# Side-chain changes in a nanobody against a DUF2969 protein

The target is a DUF2969 domain-containing protein from Limosilactobacillus.

Target sequence: MSKKDKKVEVSVKDIERHNQPVQQIFIGDRLIGEVVTDNERFKAMLISNQSEFYVRSQEEGLEIVLQQYHLHQH

Starting nanobody, numbered sequentially along its chain: QLQLVESGGGLVQAGGSLRLSCTASGFSLYMGWFRQGPGKEREFVASIRYSGSTTYYADSVKGRFTISRDNAKNTLYLQMNSLKSEDTAVYYCATSNYYRGDFRKVGDYDYWGKGTRVTVSS

Predicted starting complex, target first:
């Protein structure tokens, strides 16, 4: 397969779980992580290994999820 | 289909300032400004990541232009100070939702606005 033609688009879906806002982060159709509000902080979570990262904003959480996903995919 | 609408262009004297805006119709991971002057190819001006903490500038505008974004409004801004006649161009807003480490090339962007004209008179 030619790797130069691969396009995997990032998208987000905002949902509510147990009355908490959750931003789901997708690459293609694959859920790769979530950012949830944790009191005055945000928590970014990877689906693949359930790692957690506390961040200062939802935007920072999204970027950490993408960064960690990319590092583990080679 | 993601839509991008630029505004804020106009005629300004050299040394003056303008602020450009670009409103996107939906989620935009990376956003950037490009420009095309008379008889020239479209060139990179500035880009910004989703969080706003990482920005890139062309050498020709660094220190004079500031890119920013407001994700609640899906809006991208370009504050242009100390304008020069060389800054005369049509300015384009562009976005991409593909993860990469560098978004400074025309080919890195998938969605484009129609542009807003900036004319800097001497």
């Amino acid at each position: 397969m030619s790797k130069k033609d691969k396009k995997v688009e990032v998208s987000v879906k905002d949902i509510e779980r147990h009355n908490q806002p959750v931003q789901q982060i997708f690459i293609g159709d694959r859920l790769i992580g979530e950012v949830v509000t944790d009191n005055e902080r945000f928590k970014a979570m990877l689906i693949s290994n359930q790692s957690e990262f506390y961040v200062r904003s939802q935007e920072e959480g999204l970027e950490i999820v993408l960064q960690q996903y990319h590092l583990h995919q080679h | 289909q993601l839509q991008l609408v630029e505004s804020g262009g106009g005629l300004v004297q050299a040394g003056g300032s303008l602020r450009l805006s670009c409103t996107a119709s939906g989620f935009s991971l990376y956003m950037g400004w490009f420009r095309q002057g008379p008889g020239k190819e479209r060139e990179f001006v500035a880009s910004i990541r989703y969080s706003g903490s990482t920005t890139y500038y062309a050498d020709s505008v660094k220190g004079r232009f500031t890119i920013s974004r407001d994700n609640a409004k899906n809006t991208l801004y370009l504050q242009m100070n100390s304008l020069k006649s060389e800054d005369t161009a049509v300015y384009y807003c562009a976005t991409s939702n593909y993860y990469r480490g560098d978004f400074r090339k025309v080919g890195d962007y998938d969605y484009w606005g129609k542009g807003t004209r900036v004319t800097v008179s001497s």

The structures and binding effects described here, however plausible, are computed rather than measured.

## F27M/L29Y

What happens when F27M/L29Y moves the aromatic ring within the nanobody's CDR1 loop?

Result: The variant is predicted to impair binding severely. In the starting design, F27 rests against target V10, S11, V12 and L62, and L29 against target V10 and L66. The variant cannot be placed reliably, so a poorer fit to this hydrophobic patch is only an inference.

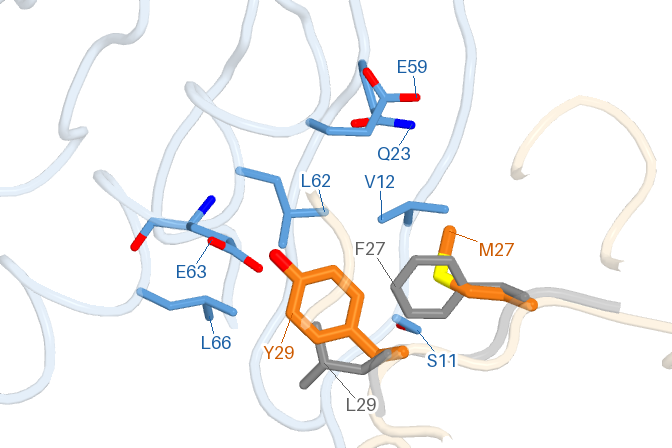
F27M/L29Y overlaid on the earlier pose near target V12, L62 and L66, with old side chains gray, new ones orange and target residues blue. Throughout, dashed lines are the polar contacts of just the one model drawn; the discussion ignores those that don't recur across predictions.

## Y50E/Y99F

How does Y50E/Y99F fare, adding an acid to CDR2 and removing a hydroxyl from CDR3?

Result: It is a much poorer predicted binder, with no dependable pose. Binder Y50 originally lies against target E59 and L62, and binder Y99 against target L66 and H70. Glutamate may be repelled by the acidic target helix.

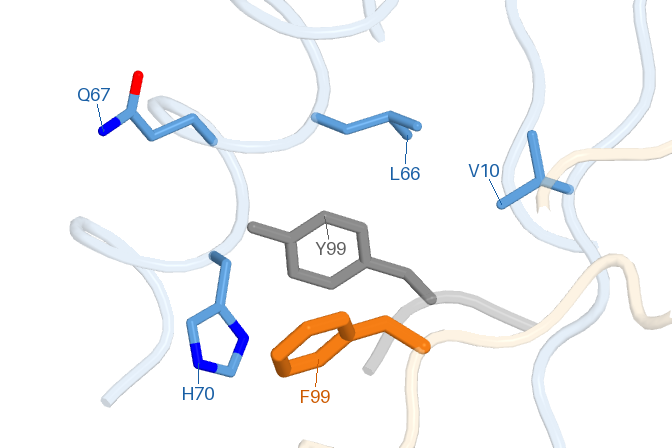
Y99F overlaid on the earlier pose, beside target L66, Q67 and H70.

## R49K/Y50N

What if R49K/Y50N keeps the positive charge in CDR2 and replaces the neighboring ring with an amide?

Result: The pair is computed to be unfavorable. Binder R49 only grazes target E63, while Y50 covers target E59 and L62. Asparagine probably covers less, though the new arrangement is uncertain.

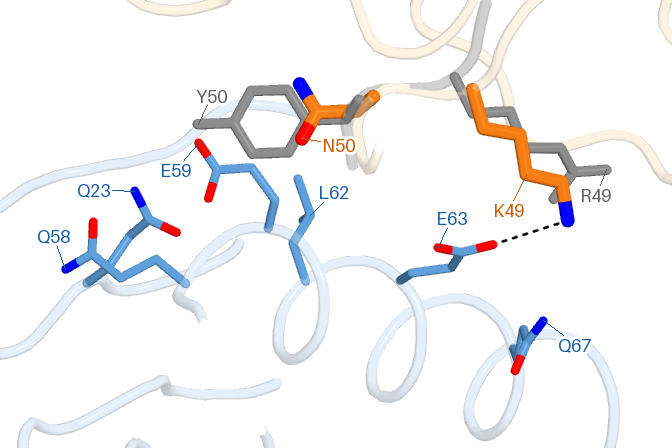
R49K/Y50N near target E59, L62 and E63.

## Y50H/Y99I

Where does Y50H/Y99I lead, trading two tyrosines for a smaller ring and a branched chain?

Result: This is a poorer predicted binder than the start. Smaller side chains might lose the tyrosines' reach to target L62 and H70, but no trustworthy pose confirms it.

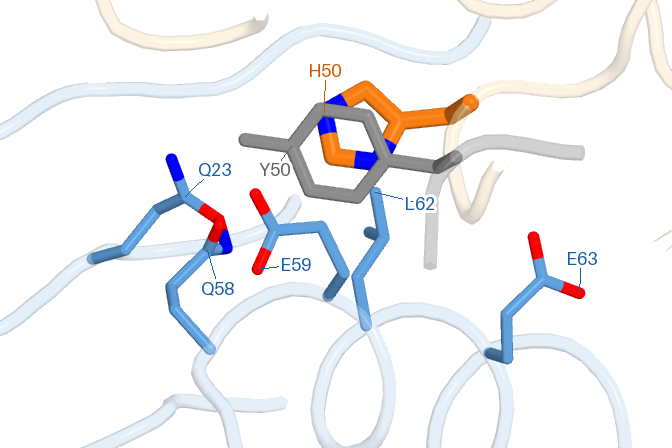
Y50H beside target E59, L62 and E63.

## R49N/Y50R

What follows when R49N/Y50R shifts the arginine one place along CDR2?

Result: The variant is predicted to improve binding and becomes the current lead. N49 brushes target E63, as R49 did. R50 keeps contact with target L62 but gives up E59 and the backbone hydrogen bond to E63, and binder S51 loses its hold on E63 too. The relocated charge may suit the acidic helix, but the contacts do not explain the gain.

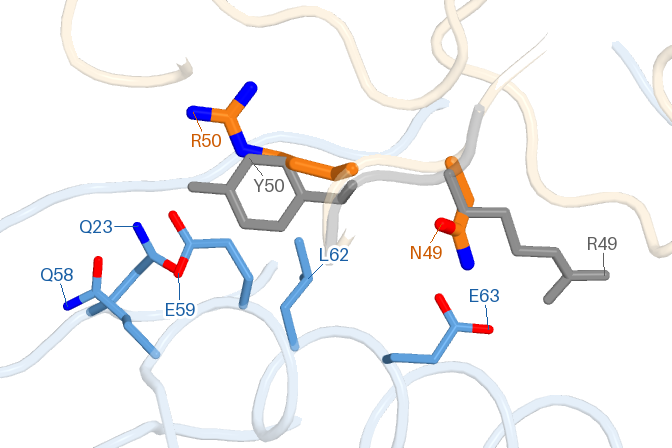
R49N/Y50R with target E59, L62 and E63.

## R50Y/Y98V

How does R50Y/Y98V compare, restoring one tyrosine and removing another?

Result: Together they are computed to be strongly unfavorable. In the current lead, R50 meets target L62 and Y98 spreads over target K7, V8 and E9. The variant's placement is unreliable, and neither change can be blamed alone.

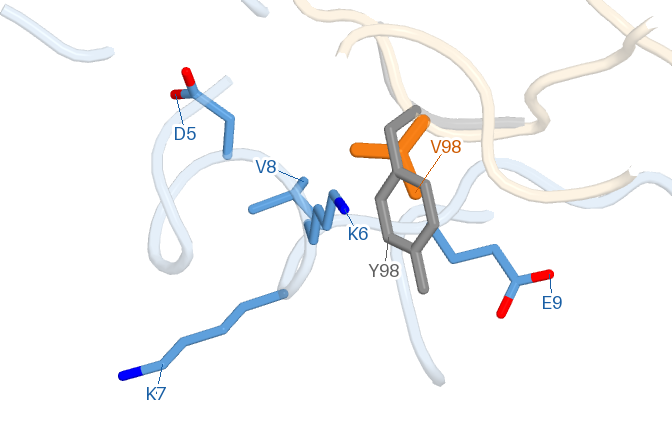
Y98V overlaid on the earlier pose, near target K7, V8 and E9.

## R50N/S51H

What does R50N/S51H do, putting an amide and an imidazole side by side?

Result: It is predicted to impair binding greatly. Binder R50 leans on target L62, and the small S51 on target E59. Losing the charge or crowding the helix with histidine could be responsible, though the new contacts are unresolved.

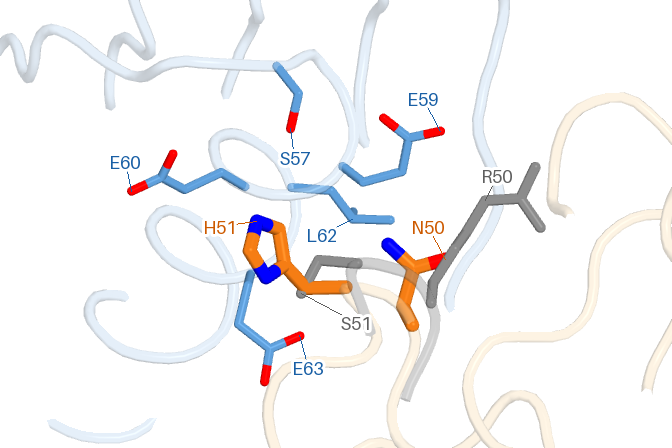
R50N/S51H near target E59, E60, L62 and E63.

## N97H/Y98W

What comes of enlarging adjacent CDR3 residues with N97H/Y98W?

Result: A far poorer predicted binder emerges, without a credible pose. Binder N97 touches target E9 and forms a backbone-to-backbone hydrogen bond with the target strand at V10, while Y98 lies along target K7 to E9. Extra bulk might disturb that pairing.

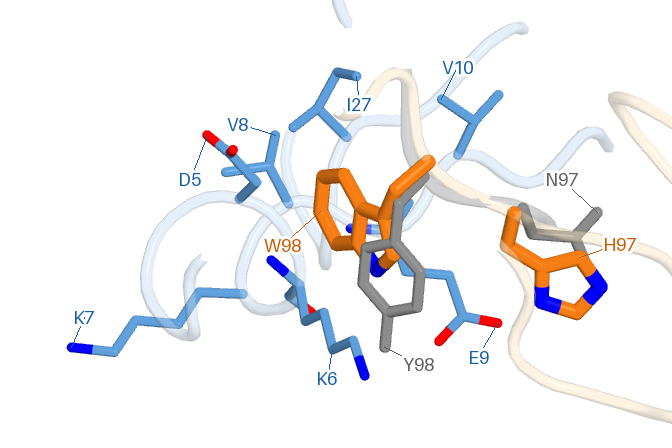
N97H/Y98W overlaid on the earlier pose, along target K7, V8, E9 and V10.

## Y98V/G101E

And if Y98V/G101E shrinks one CDR3 side chain while replacing a glycine with an acid?

Result: The combination is computed to be strongly favorable and takes over as the current lead. V98 merely skims target V8 and E9, where tyrosine sat closely, and E101 just reaches target H70, whereas glycine had no lasting contact. Binder Y111 gains a hydrogen bond to target E9, although binder D110 also brings a like charge near it. The loop may settle differently, but these contacts hardly account for so large a gain.

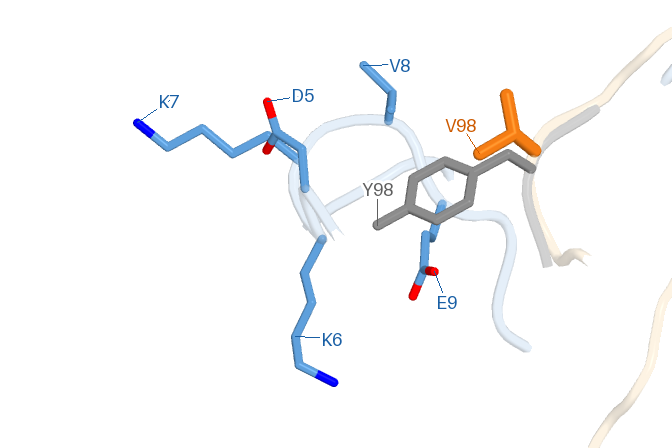
Y98V beside target K7, V8 and E9.

## F27V/N49K

What is the effect of F27V/N49K, which trims CDR1 and adds a charge to CDR2?

Result: These changes are predicted to impair binding sharply. In the current lead, F27 spans target V10, V12 and L62, and N49 now hydrogen-bonds to target E63. Valine may be too short to bridge strand and helix, and lysine poorly shaped for that bond, but the variant's pose is doubtful.

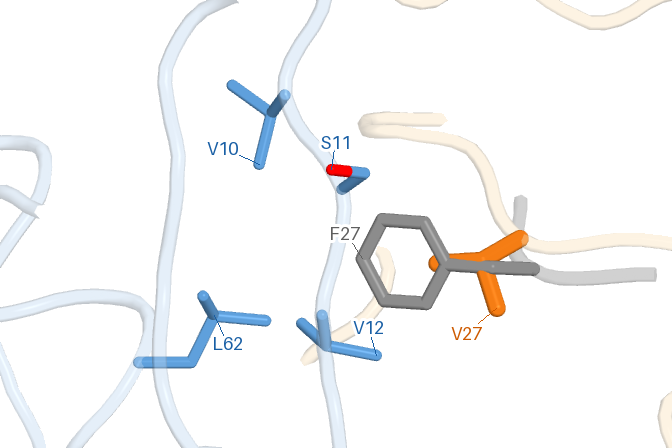
F27V overlaid on the earlier pose, facing target V10, V12 and L62.

## F27H/Y99S

How does the nanobody respond to the smaller, more polar side chains of F27H/Y99S?

Result: It becomes a much poorer predicted binder, with no clear placement. Binder F27 covers target V10, V12 and L62, and binder Y99 lines target L66, Q67 and H70. Their replacements would probably bury less nonpolar surface.

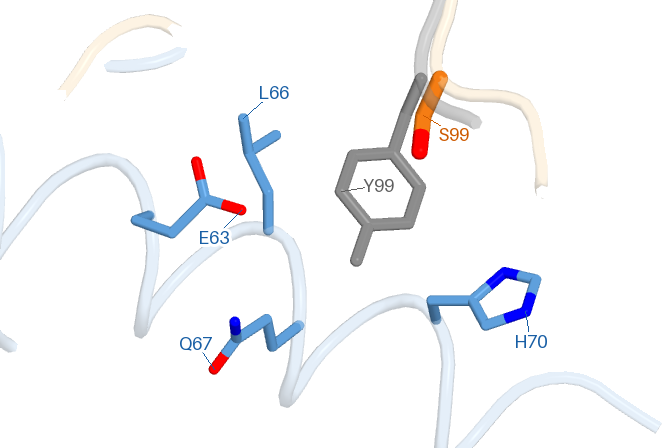
Y99S overlaid on the earlier pose, near target L66, Q67 and H70.

## R50Y/S51A

What if R50Y/S51A restores the CDR2 tyrosine with alanine as its neighbor?

Result: This is a better predicted binder and is carried forward as the current lead. Y50 sits snugly on target E59 and L62, which R50 was by now only brushing. A51 keeps serine's contact with target E59 and adds E63, and both new residues hydrogen-bond to E63 through their backbones. Binder N49 also settles against target E63, and binder D110 against target K4.

Closer seating on the helix plausibly explains the gain. R50Y also appears in the unfavorable R50Y/Y98V pair, so its value may depend on the surrounding sequence.

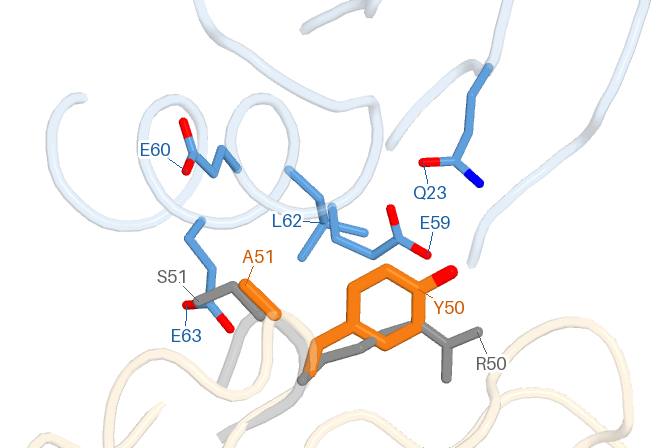
R50Y/S51A with target E59, L62 and E63.

## Y99N/D110Q

What happens when Y99N/D110Q turns a ring and an acid in CDR3 into amides?

Result: The exchange is computed to be highly unfavorable. N99 retains target L66 but loses Q67 and H70. Q110 hydrogen-bonds to target E9, relieving a close pairing of negative charges but sacrificing the salt bridge to target K4. Binder N97 and Y111 lose interactions with target E9, and binder N49 its hydrogen bond to target E63. These losses apparently outweigh the relief.

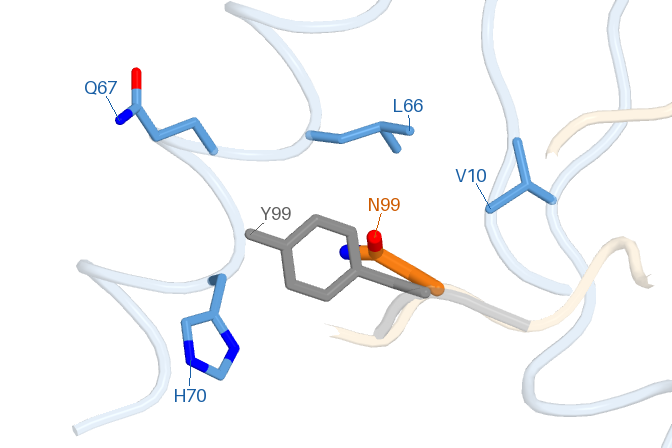
Y99N beside target L66, Q67 and H70.

## R104I/V106E

How does making CDR3 more negative with R104I/V106E play out?

Result: Predicted binding is essentially unchanged, and the current lead stays. Neither position contacts the target consistently before or after, which probably explains the indifference.

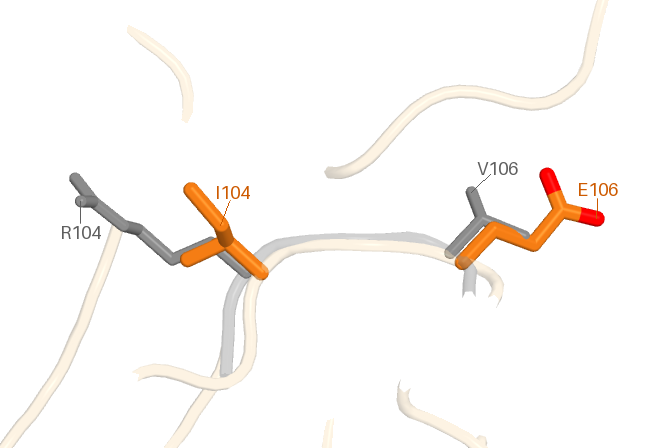
R104I/V106E, with no target residue near enough to draw.

## F27Y/L29W

What does F27Y/L29W bring, adding a hydroxyl and an indole to CDR1?

Result: It is predicted to impair binding heavily and yields no reliable pose. Binder F27 and L29 already fit against the patch around target V10, V12, L62 and L66, so larger groups may overfill it.

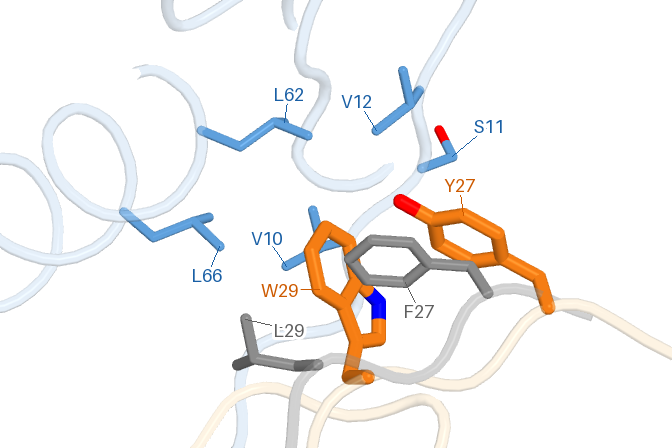
F27Y/L29W near target V10, V12, L62 and L66.

## V98Y/Y99M

What if V98Y/Y99M moves the CDR3 tyrosine back one position and puts methionine in its place?

Result: The variant is a far poorer predicted binder. Y98 covers target K7, V8 and E9, where valine met only V8. M99 keeps target L66 and adds contact and a backbone hydrogen bond with V8, but abandons Q67 and H70. Although binder N71 gains contact with target E59, binder L29 leaves target L66, and binder N49 and Y50 each lose an interaction with target E63. The gains seem not to repay a looser fit along the helix.

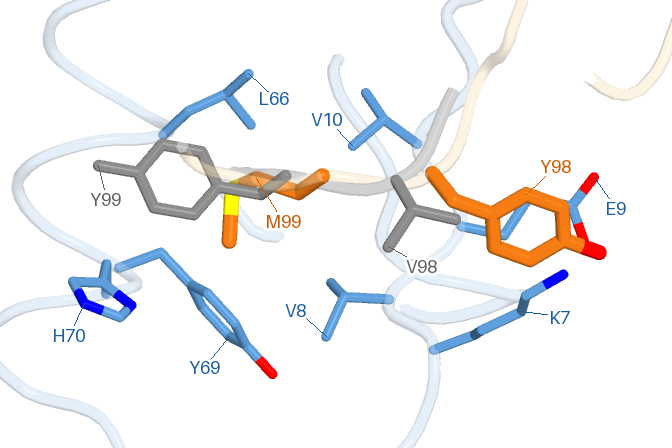
V98Y/Y99M among target K7, V8, E9, L66 and H70.

## The resulting nanobody

The best design comes from the R50Y/S51A variant. It differs from the start by R49N/S51A/Y98V/G101E and is a far better predicted binder, with a confidently modelled interface.

Final sequence: QLQLVESGGGLVQAGGSLRLSCTASGFSLYMGWFRQGPGKEREFVASINYAGSTTYYADSVKGRFTISRDNAKNTLYLQMNSLKSEDTAVYYCATSNVYREDFRKVGDYDYWGKGTRVTVSS

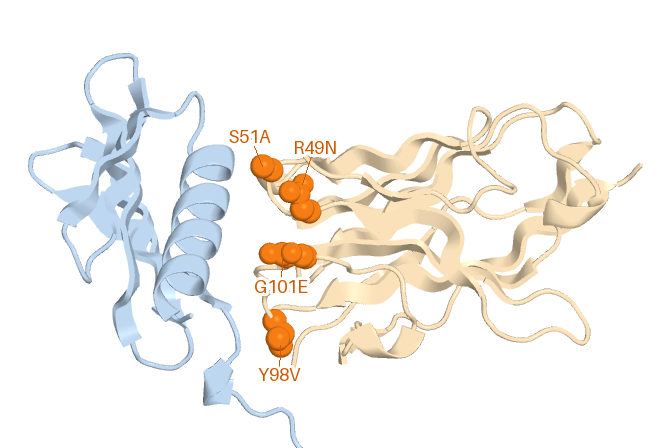
The whole final complex, with the target pale blue, the binder pale orange and side chains that differ from the start as orange spheres.

## What does this target want from a binder?

Because the changes come in pairs, preferences at single positions are inferences. The predictions favor hydrophobic F27 and L29 across the target's strand and helix, at V10, V12, L62 and L66, with the binder's aromatic Y99 continuing along target L66, Q67 and H70.

Against target E59 and E63, they favor an amide at binder position 49, tyrosine at 50 and a small alanine at 51, with hydrogen bonds from the loop's backbone and from binder N49 and N71. Arginine at 50 is also workable.

In CDR3, they favor N97 pairing with the backbone of target V10, Y111 bonding to target E9, and acidic D110 meeting target K4. Binder V98 and E101 are favored together despite their light contacts.

The predictions argue against reshaping the hydrophobic pair at binder positions 27 and 29, replacing Y99, putting lysine at 49, or adding bulk at 51 and 97.